The target was a PDZ domain of the human Na(+)/H(+) exchange regulatory cofactor NHE-RF3.

Target sequence: ECKLSKQEGQNYGFFLRIEKDTEGHLVRVVEKCSPAEKAGLQDGDRVLRINGVFVDKEEHMQVVDLVRKSGNSVTLLVLDGD

Starting minibinder sequence: SPQEEYENRTRRTFLLTAVEVVRDFKKKHPGVKRTEKIVVMFYYMILDRARKKGVLSERQLEFVRENYDEAMEQLSFFSLL

This is the structural model for those sequences.
Amino acid sequence: ECKLSKQEGQNYGFFLRIEKDTEGHLVRVVEKCSPAEKAGLQDGDRVLRINGVFVDKEEHMQVVDLVRKSGNSVTLLVLDGD
Amino acid sequence: SPQEEYENRTRRTFLLTAVEVVRDFKKKHPGVKRTEKIVVMFYYMILDRARKKGVLSERQLEFVRENYDEAMEQLSFFSLL
Repeated sequence: ECKLSKQEGQNYGFFLRIEKDTEGHLVRVVEKCSPAEKAGLQDGDRVLRINGVFVDKEEHMQVVDLVRKSGNSVTLLVLDGD
Repeated sequence: SPQEEYENRTRRTFLLTAVEVVRDFKKKHPGVKRTEKIVVMFYYMILDRARKKGVLSERQLEFVRENYDEAMEQLSFFSLL
């Protein structure tokens, strides 16, 4: 479980993506010194839950909206991509 | 295969350039929704930036153009958070 906190107007510093040959919502491009990196997010992590809500089967923009609606903090349950 | 590696390197460089373009665009235009027209705009901005920076050769740029539908799909499901 990764708990991300950021300042107002800041991004968490990761990209969320759906890829053709891989299931789920993937974390990609985790920026150095970002809130995402500090919380332990890694490239290839699969997001399963946002603030306890299961999102693995939700549409991309629904998942994006859930993260954005969480304000300046969000808790992600991820599955390690390895 | 050398051809698959060439293609994968090109895709990766396109993606990394896309990261730069999307990040810069959101900084300048934080309220703009990602419409189909905006995604097409990102596509051309990414190609232009990659050419100007020299990170993609003219042959690699042609490969991306030949695979337009793939590129558009990739840009549609890619969000900075």

All the structures and outcomes here were computed from predicted models of the interface, not measured.

When the binder's phenylalanine 78 was changed to isoleucine and leucine 80 to tyrosine, binding was predicted to strengthen, and this variant became the reference. The starting design could not be placed reliably on the target. Now Ile78, in the binder's C-terminal strand, rested against target Phe15 and Arg17. Tyr80 lay across target Asn11, Gly13, Phe15 and Glu31 and hydrogen-bonded to the glutamate, which a leucine side chain cannot do. Either change could have driven the gain.

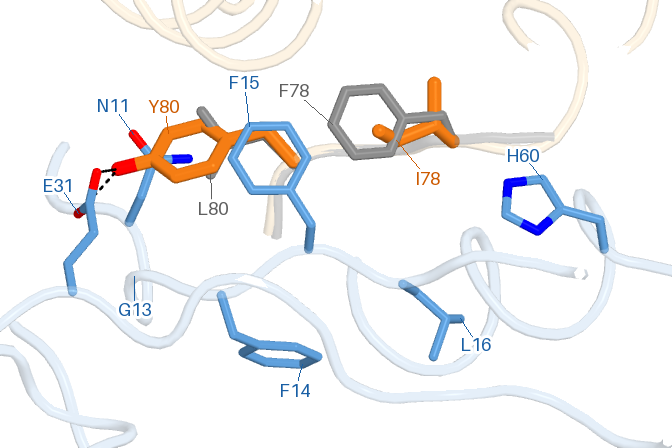
Phenylalanine 78 to isoleucine and leucine 80 to tyrosine are shown with old side chains in gray, new ones in orange, and target residues including Asn11, Phe15 and Glu31 in blue. In every panel, a dashed line is a polar contact in that particular model; only those that persist from model to model count as bonds in the text.

In models of the complex, changing phenylalanine 77 to asparagine gave a variant predicted to bind about as favorably as the reference, which was kept. Both residues, sitting just before the binder's strand, touched target Ile18 and hydrogen-bonded to it backbone to backbone. Losing the ring's contact with target His60, and the bond from binder Tyr80 to target Arg68, had little net effect.

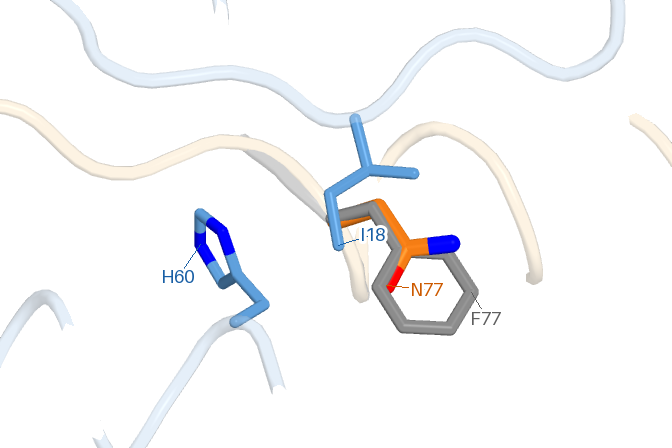
Phenylalanine 77 to asparagine is shown beside target Ile18 and His60.

For predicted binding, changing serine 79 to alanine and leucine 81 to asparagine was severely detrimental. The binder no longer had a dependable placement. Its Ser79 had hydrogen-bonded to target His60, while Leu81 had occupied a pocket lined by target Phe14, Leu16, Val67 and Arg68. Removing the hydroxyl and offering a polar amide to a mostly greasy pocket could both have hurt.

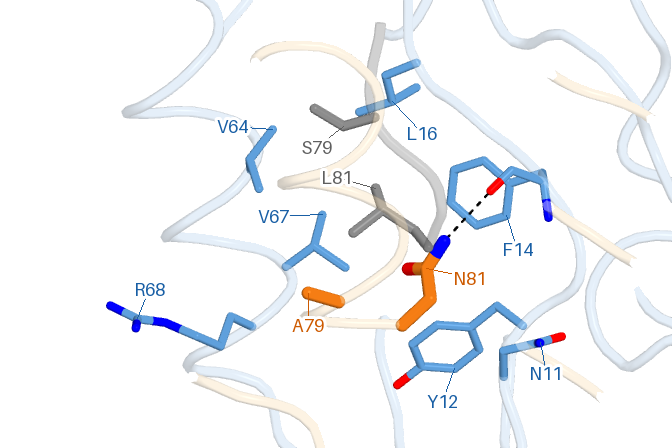
Serine 79 to alanine and leucine 81 to asparagine appear with target Phe14, Leu16, Val64 and Val67.

Changing leucine 15 to phenylalanine, phenylalanine 77 to asparagine and leucine 81 to methionine appeared to boost computed binding greatly, and all three were carried into the new reference. On the binder's first helix, Leu15 had touched only target Arg17, whereas the larger ring also reached Arg28 and Val29. The flexible Met81 kept leucine's pocket contacts and added target Val64, while Asn77 still held target Ile18. Broader packing plausibly helped, though this variant alone could not apportion the credit.

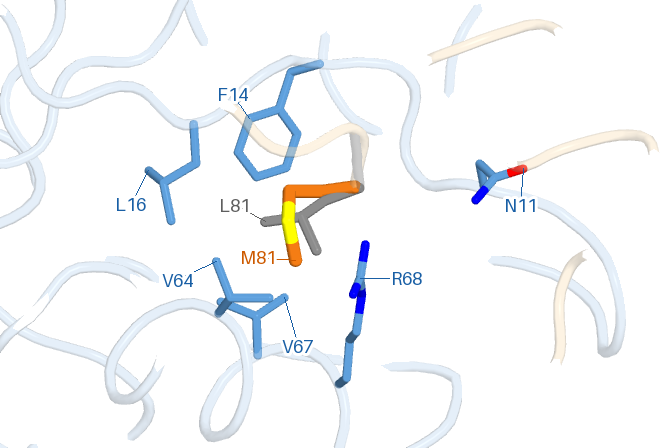
Leucine 81 to methionine is shown among target Phe14, Leu16, Val64, Val67 and Arg68.

The variant returning asparagine 77 to phenylalanine was expected to bind less strongly than the reference. The ring regained target His60 and kept Ile18, so the contacts did not explain the loss. A choice that had been neutral earlier now favored asparagine, suggesting that its value depended on the rest of the binder.

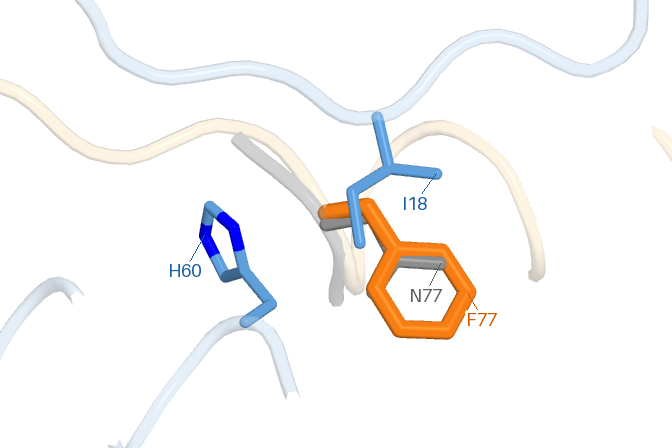
Asparagine 77 to phenylalanine appears next to target Ile18 and His60.

With tyrosine 80 changed to arginine, the modelled hold on the target weakened sharply. No reliable arrangement of the complex emerged. Arginine might have seemed a natural partner for target Glu31, but its charge apparently could not replace a flat ring lying over target Gly13 and Phe15.

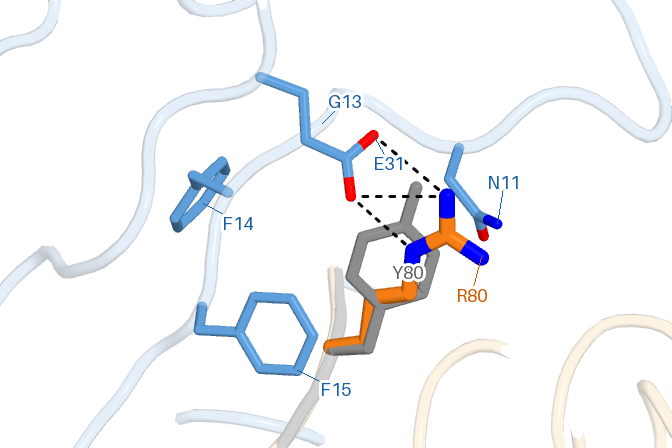
Tyrosine 80 to arginine is shown with target Asn11, Gly13, Phe15 and Glu31.

In simulations, the tyrosine 80 to leucine variant was predicted to bind less favorably than the reference. Leucine still touched target Asn11 and Phe15 but lost Gly13 and Glu31, hydrogen bond included. Binder Arg23 also lost its salt bridge to target Glu31, and both it and binder Ile78 came away from target Phe15. The tyrosine may therefore have helped organize its neighbors.

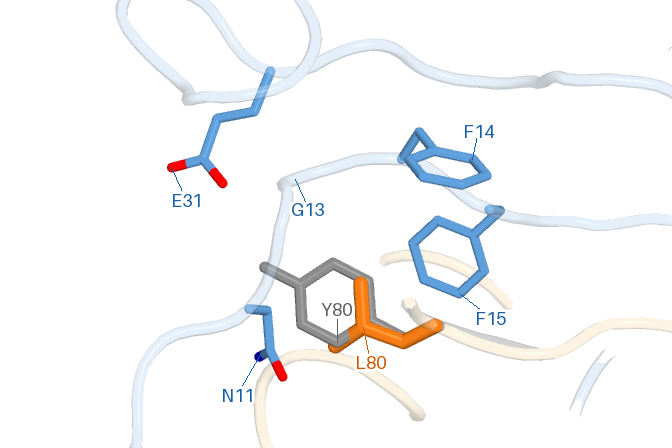
Tyrosine 80 to leucine is drawn against target Asn11, Gly13, Phe15 and Glu31.

As far as modelled binding went, changing valine 19 to alanine and methionine 81 to leucine was detrimental. On the binder's first helix, Val19 had touched target Phe15 and Val29, and the smaller alanine reached only Phe15. Leu81 added a backbone bond to target Gly13 but gave up Val64. Binder Arg23 and Ile78 lost some packing too, so a generally looser fit was a likely cause.

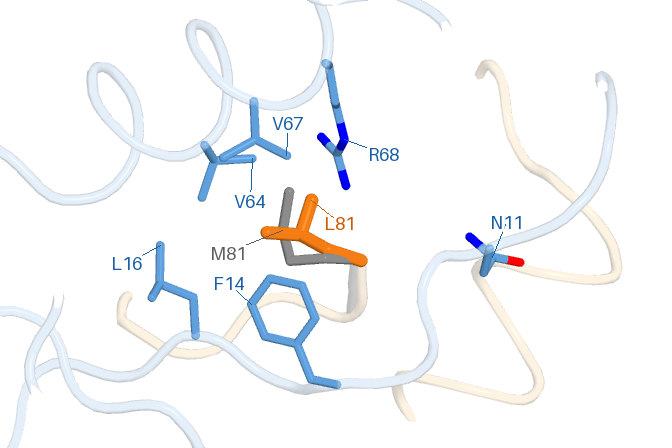
Methionine 81 to leucine appears among target Phe14, Leu16, Val64 and Val67.

According to the predictions, changing lysine 26 to glutamine and tyrosine 80 to methionine badly compromised binding. Glutamine removed a positive charge from the binder's first helix near target Arg68, which in principle eases repulsion. Met80, however, kept its packing against target Phe15 while losing Asn11, Gly13 and Glu31, and contacts shifted along the binder's strand. Any electrostatic relief was probably outweighed by losing the tyrosine.

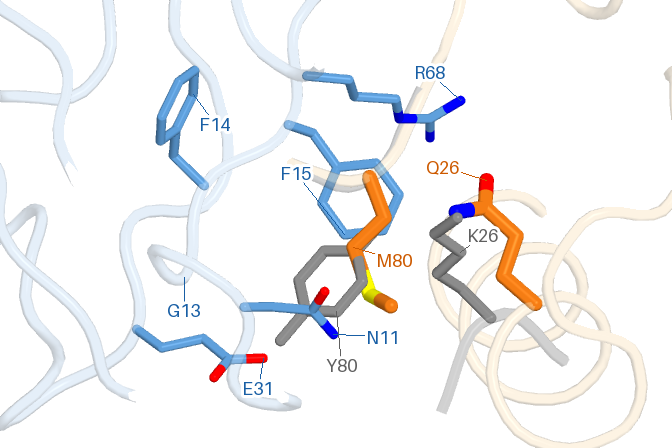
Lysine 26 to glutamine and tyrosine 80 to methionine are shown with target Asn11, Phe15, Glu31 and Arg68.

The variant changing only methionine 81 to leucine probably had weaker predicted binding, so methionine stayed. The backbone bonds to target Tyr12 and Phe14 survived, but the branched side chain again missed target Val64. Elsewhere the effects were mixed: binder Lys27 gained a salt bridge to target Glu31, while binder Ile78 left target Arg17. The result tentatively supported methionine's longer reach.

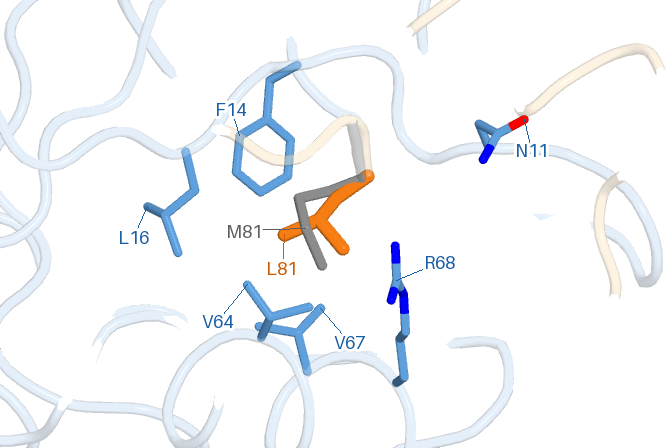
Methionine 81 to leucine is drawn with target Phe14, Leu16, Val64, Val67 and Arg68.

When arginine 34 was changed to isoleucine, tyrosine 80 to methionine and methionine 81 to phenylalanine, predicted binding fell steeply. The binder could not be positioned with confidence. Its Arg34, in a loop, had only grazed target His60 and Met61, making the strand changes the likelier culprits. One removed the tyrosine's bond to target Glu31, and the other introduced a rigid ring that may have been too bulky for the pocket.

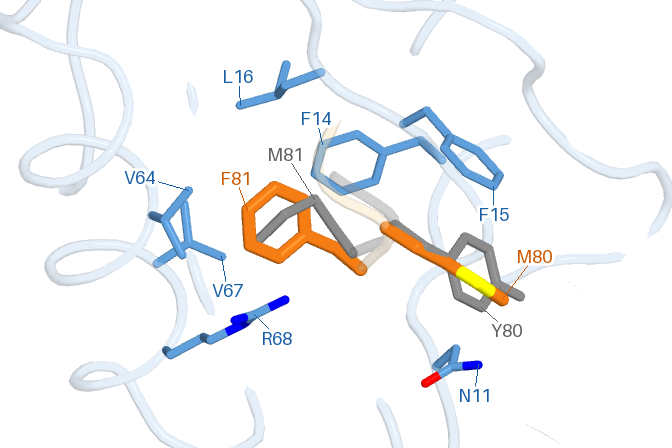
Tyrosine 80 to methionine and methionine 81 to phenylalanine appear with target Phe14, Phe15, Leu16 and Val67.

In the simulated complex, the isoleucine 78 to leucine variant was predicted to bind more favorably, and it became the reference. Both side chains lay against target Phe15 and Arg17, and the only contact difference was that binder Phe15 left target Arg28. The contacts thus did not account for the gain, although branching farther from the backbone may have let leucine settle more comfortably.

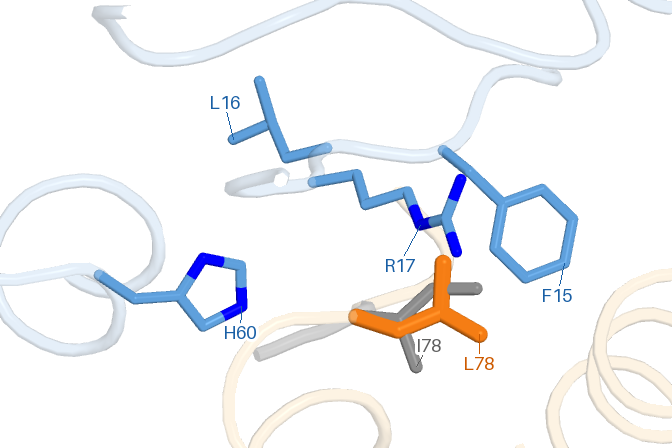
Isoleucine 78 to leucine is shown beside target Phe15, Leu16, Arg17 and His60.

For computed binding, changing valine 19 to glutamine and arginine 23 to lysine was harmful. On the binder's first helix, Lys23 preserved arginine's contact with target Phe15 and its salt bridge to Glu31. The polar Gln19 lost target Val29, however, as did binder Phe15. New contacts from binder Lys26 to target Asn11 and Arg68 apparently did not make up for uncovering that hydrophobic spot.

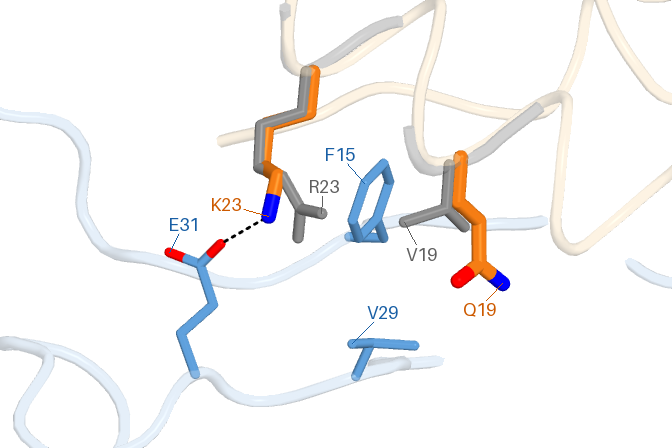
Valine 19 to glutamine and arginine 23 to lysine are drawn with target Phe15, Val29 and Glu31.

Changing the binder's phenylalanine 15 to glutamate and leucine 78 to histidine appeared to compromise modelled binding severely. Glu15 formed a salt bridge with target Arg17, but it lost the ring's packing against Arg17 and Val29 and sat near the negative charge of target Glu19. His78 kept leucine's partners and added a hydrogen bond to target Arg17. These new polar interactions seemed a poor trade for hydrophobic coverage.

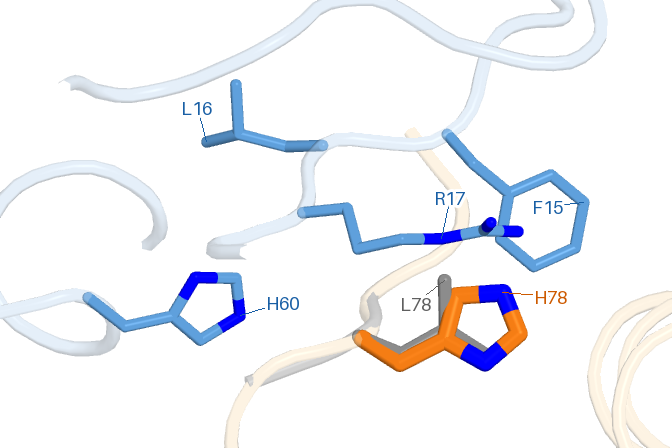
Leucine 78 to histidine appears beside target Phe15, Leu16, Arg17 and His60.

The lysine 27 to asparagine variant was expected to bind about as strongly as the reference, and it was not adopted. Binder Lys27 had only brushed target Asn11, whereas asparagine hydrogen-bonded to it, as did binder Lys26. Such bonds compete with water, which may explain why they added so little.

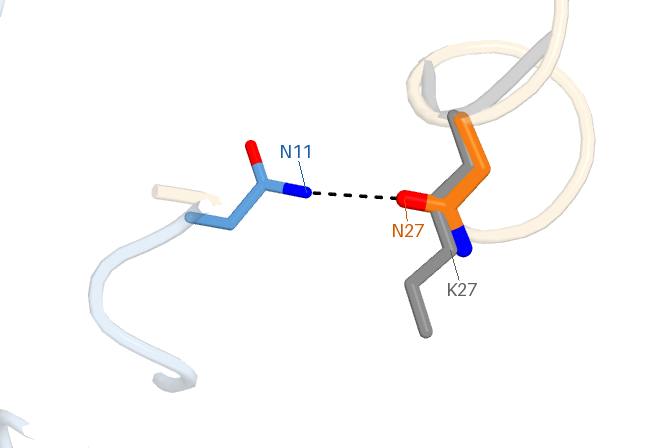
Lysine 27 to asparagine is shown next to target Asn11.

With leucine 78 changed to phenylalanine, serine 79 to alanine and methionine 81 to asparagine, binding was predicted to weaken greatly. Binder Phe78 still covered target Phe15 and Arg17, and the strand stayed paired with the target. But Ala79 could not hydrogen-bond to target His60, and Asn81 lost target Leu16, Val64 and Arg68. Backbone pairing seemed insufficient without suitable side chains.

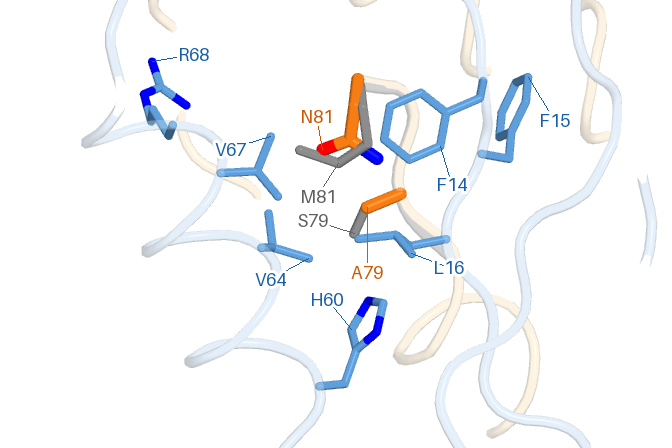
Serine 79 to alanine and methionine 81 to asparagine are drawn with target Leu16, His60, Val64 and Arg68.

In simulations, the variant changing just serine 79 to alanine and methionine 81 to asparagine was predicted to bind far less favorably than the reference. The serine's bond to target His60 and the same pocket contacts disappeared even with binder Leu78 retained. This pair was therefore enough for a large loss, although their separate shares remained unknown.

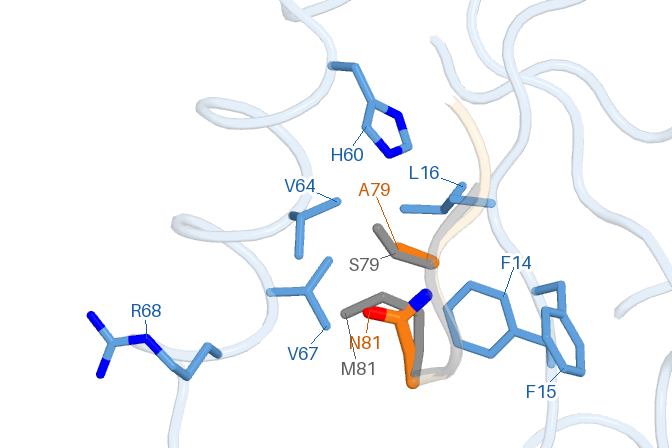
Serine 79 to alanine and methionine 81 to asparagine appear among target Phe14, Leu16, His60 and Val64.

As far as predicted binding went, changing alanine 71 to lysine, leucine 78 to isoleucine and methionine 81 to leucine was strongly detrimental. Position 71, on the binder's fourth helix, made no lasting contact with the target in either form. Ile78 kept the same partners, and Leu81 lost target Val64. Both strand residues had looked less favorable in single comparisons, so their costs may have combined, though an indirect effect of the lysine was also possible.

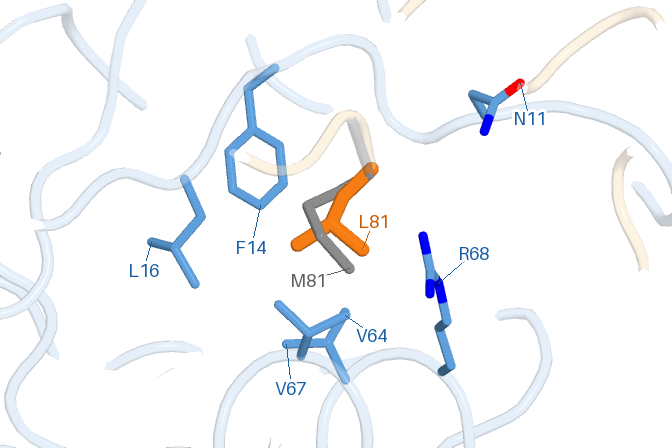
Methionine 81 to leucine is shown against target Phe14, Leu16, Val64 and Val67.

According to the models, changing asparagine 77 to phenylalanine and methionine 81 to asparagine compromised predicted binding. Binder Phe77 picked up target His60, but Asn81 packed against only target Phe14, leaving the rest of the pocket untouched. The loss was smaller than when Asn81 came with Ala79, hinting that the binder's Ser79 mattered without proving it.

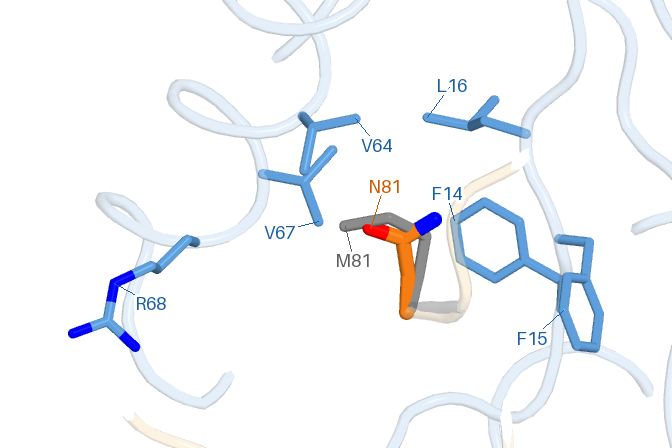
Methionine 81 to asparagine is drawn among target Phe14, Leu16, Val64, Val67 and Arg68.

The best design overall was the reference established by isoleucine 78 to leucine. It had a confidently modelled interface and was predicted to bind far better than the start. Its net changes were leucine 15 to phenylalanine, phenylalanine 77 to asparagine, phenylalanine 78 to leucine, leucine 80 to tyrosine and leucine 81 to methionine.

Final sequence: SPQEEYENRTRRTFFLTAVEVVRDFKKKHPGVKRTEKIVVMFYYMILDRARKKGVLSERQLEFVRENYDEAMEQLSNLSYM

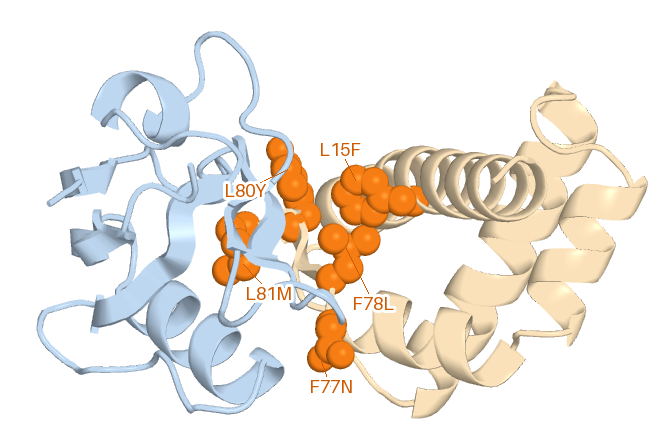
The whole final complex is shown with the target in pale blue, the binder in pale orange, and side chains that differ from the start as orange spheres.

Against this target, the predictions favored a binder whose C-terminal strand paired with the target's backbone and supplied well-matched side chains. Position 81 preferred a long, flexible hydrophobic residue, with methionine probably ahead of leucine. Position 80 preferred tyrosine, which combined a ring over target Gly13 and Phe15 with a hydrogen bond to Glu31. Serine at 79 offered a hydroxyl to target His60, though it was never changed alone. Leucine suited 78, against target Phe15 and Arg17, and asparagine at 77 matched or beat phenylalanine.

Beside that strand, the favored design used its first helix to cover target Val29 with its own Phe15 and Val19, and to reach target Glu31 with the positive charge of Arg23. The predictions disfavored replacing the binder's Tyr80, as well as combinations that put asparagine at 81, alanine at 79, glutamate at 15, or a smaller or polar residue at 19. Extra hydrogen bonds and salt bridges did not rescue predicted binding in variants that gave up this packing.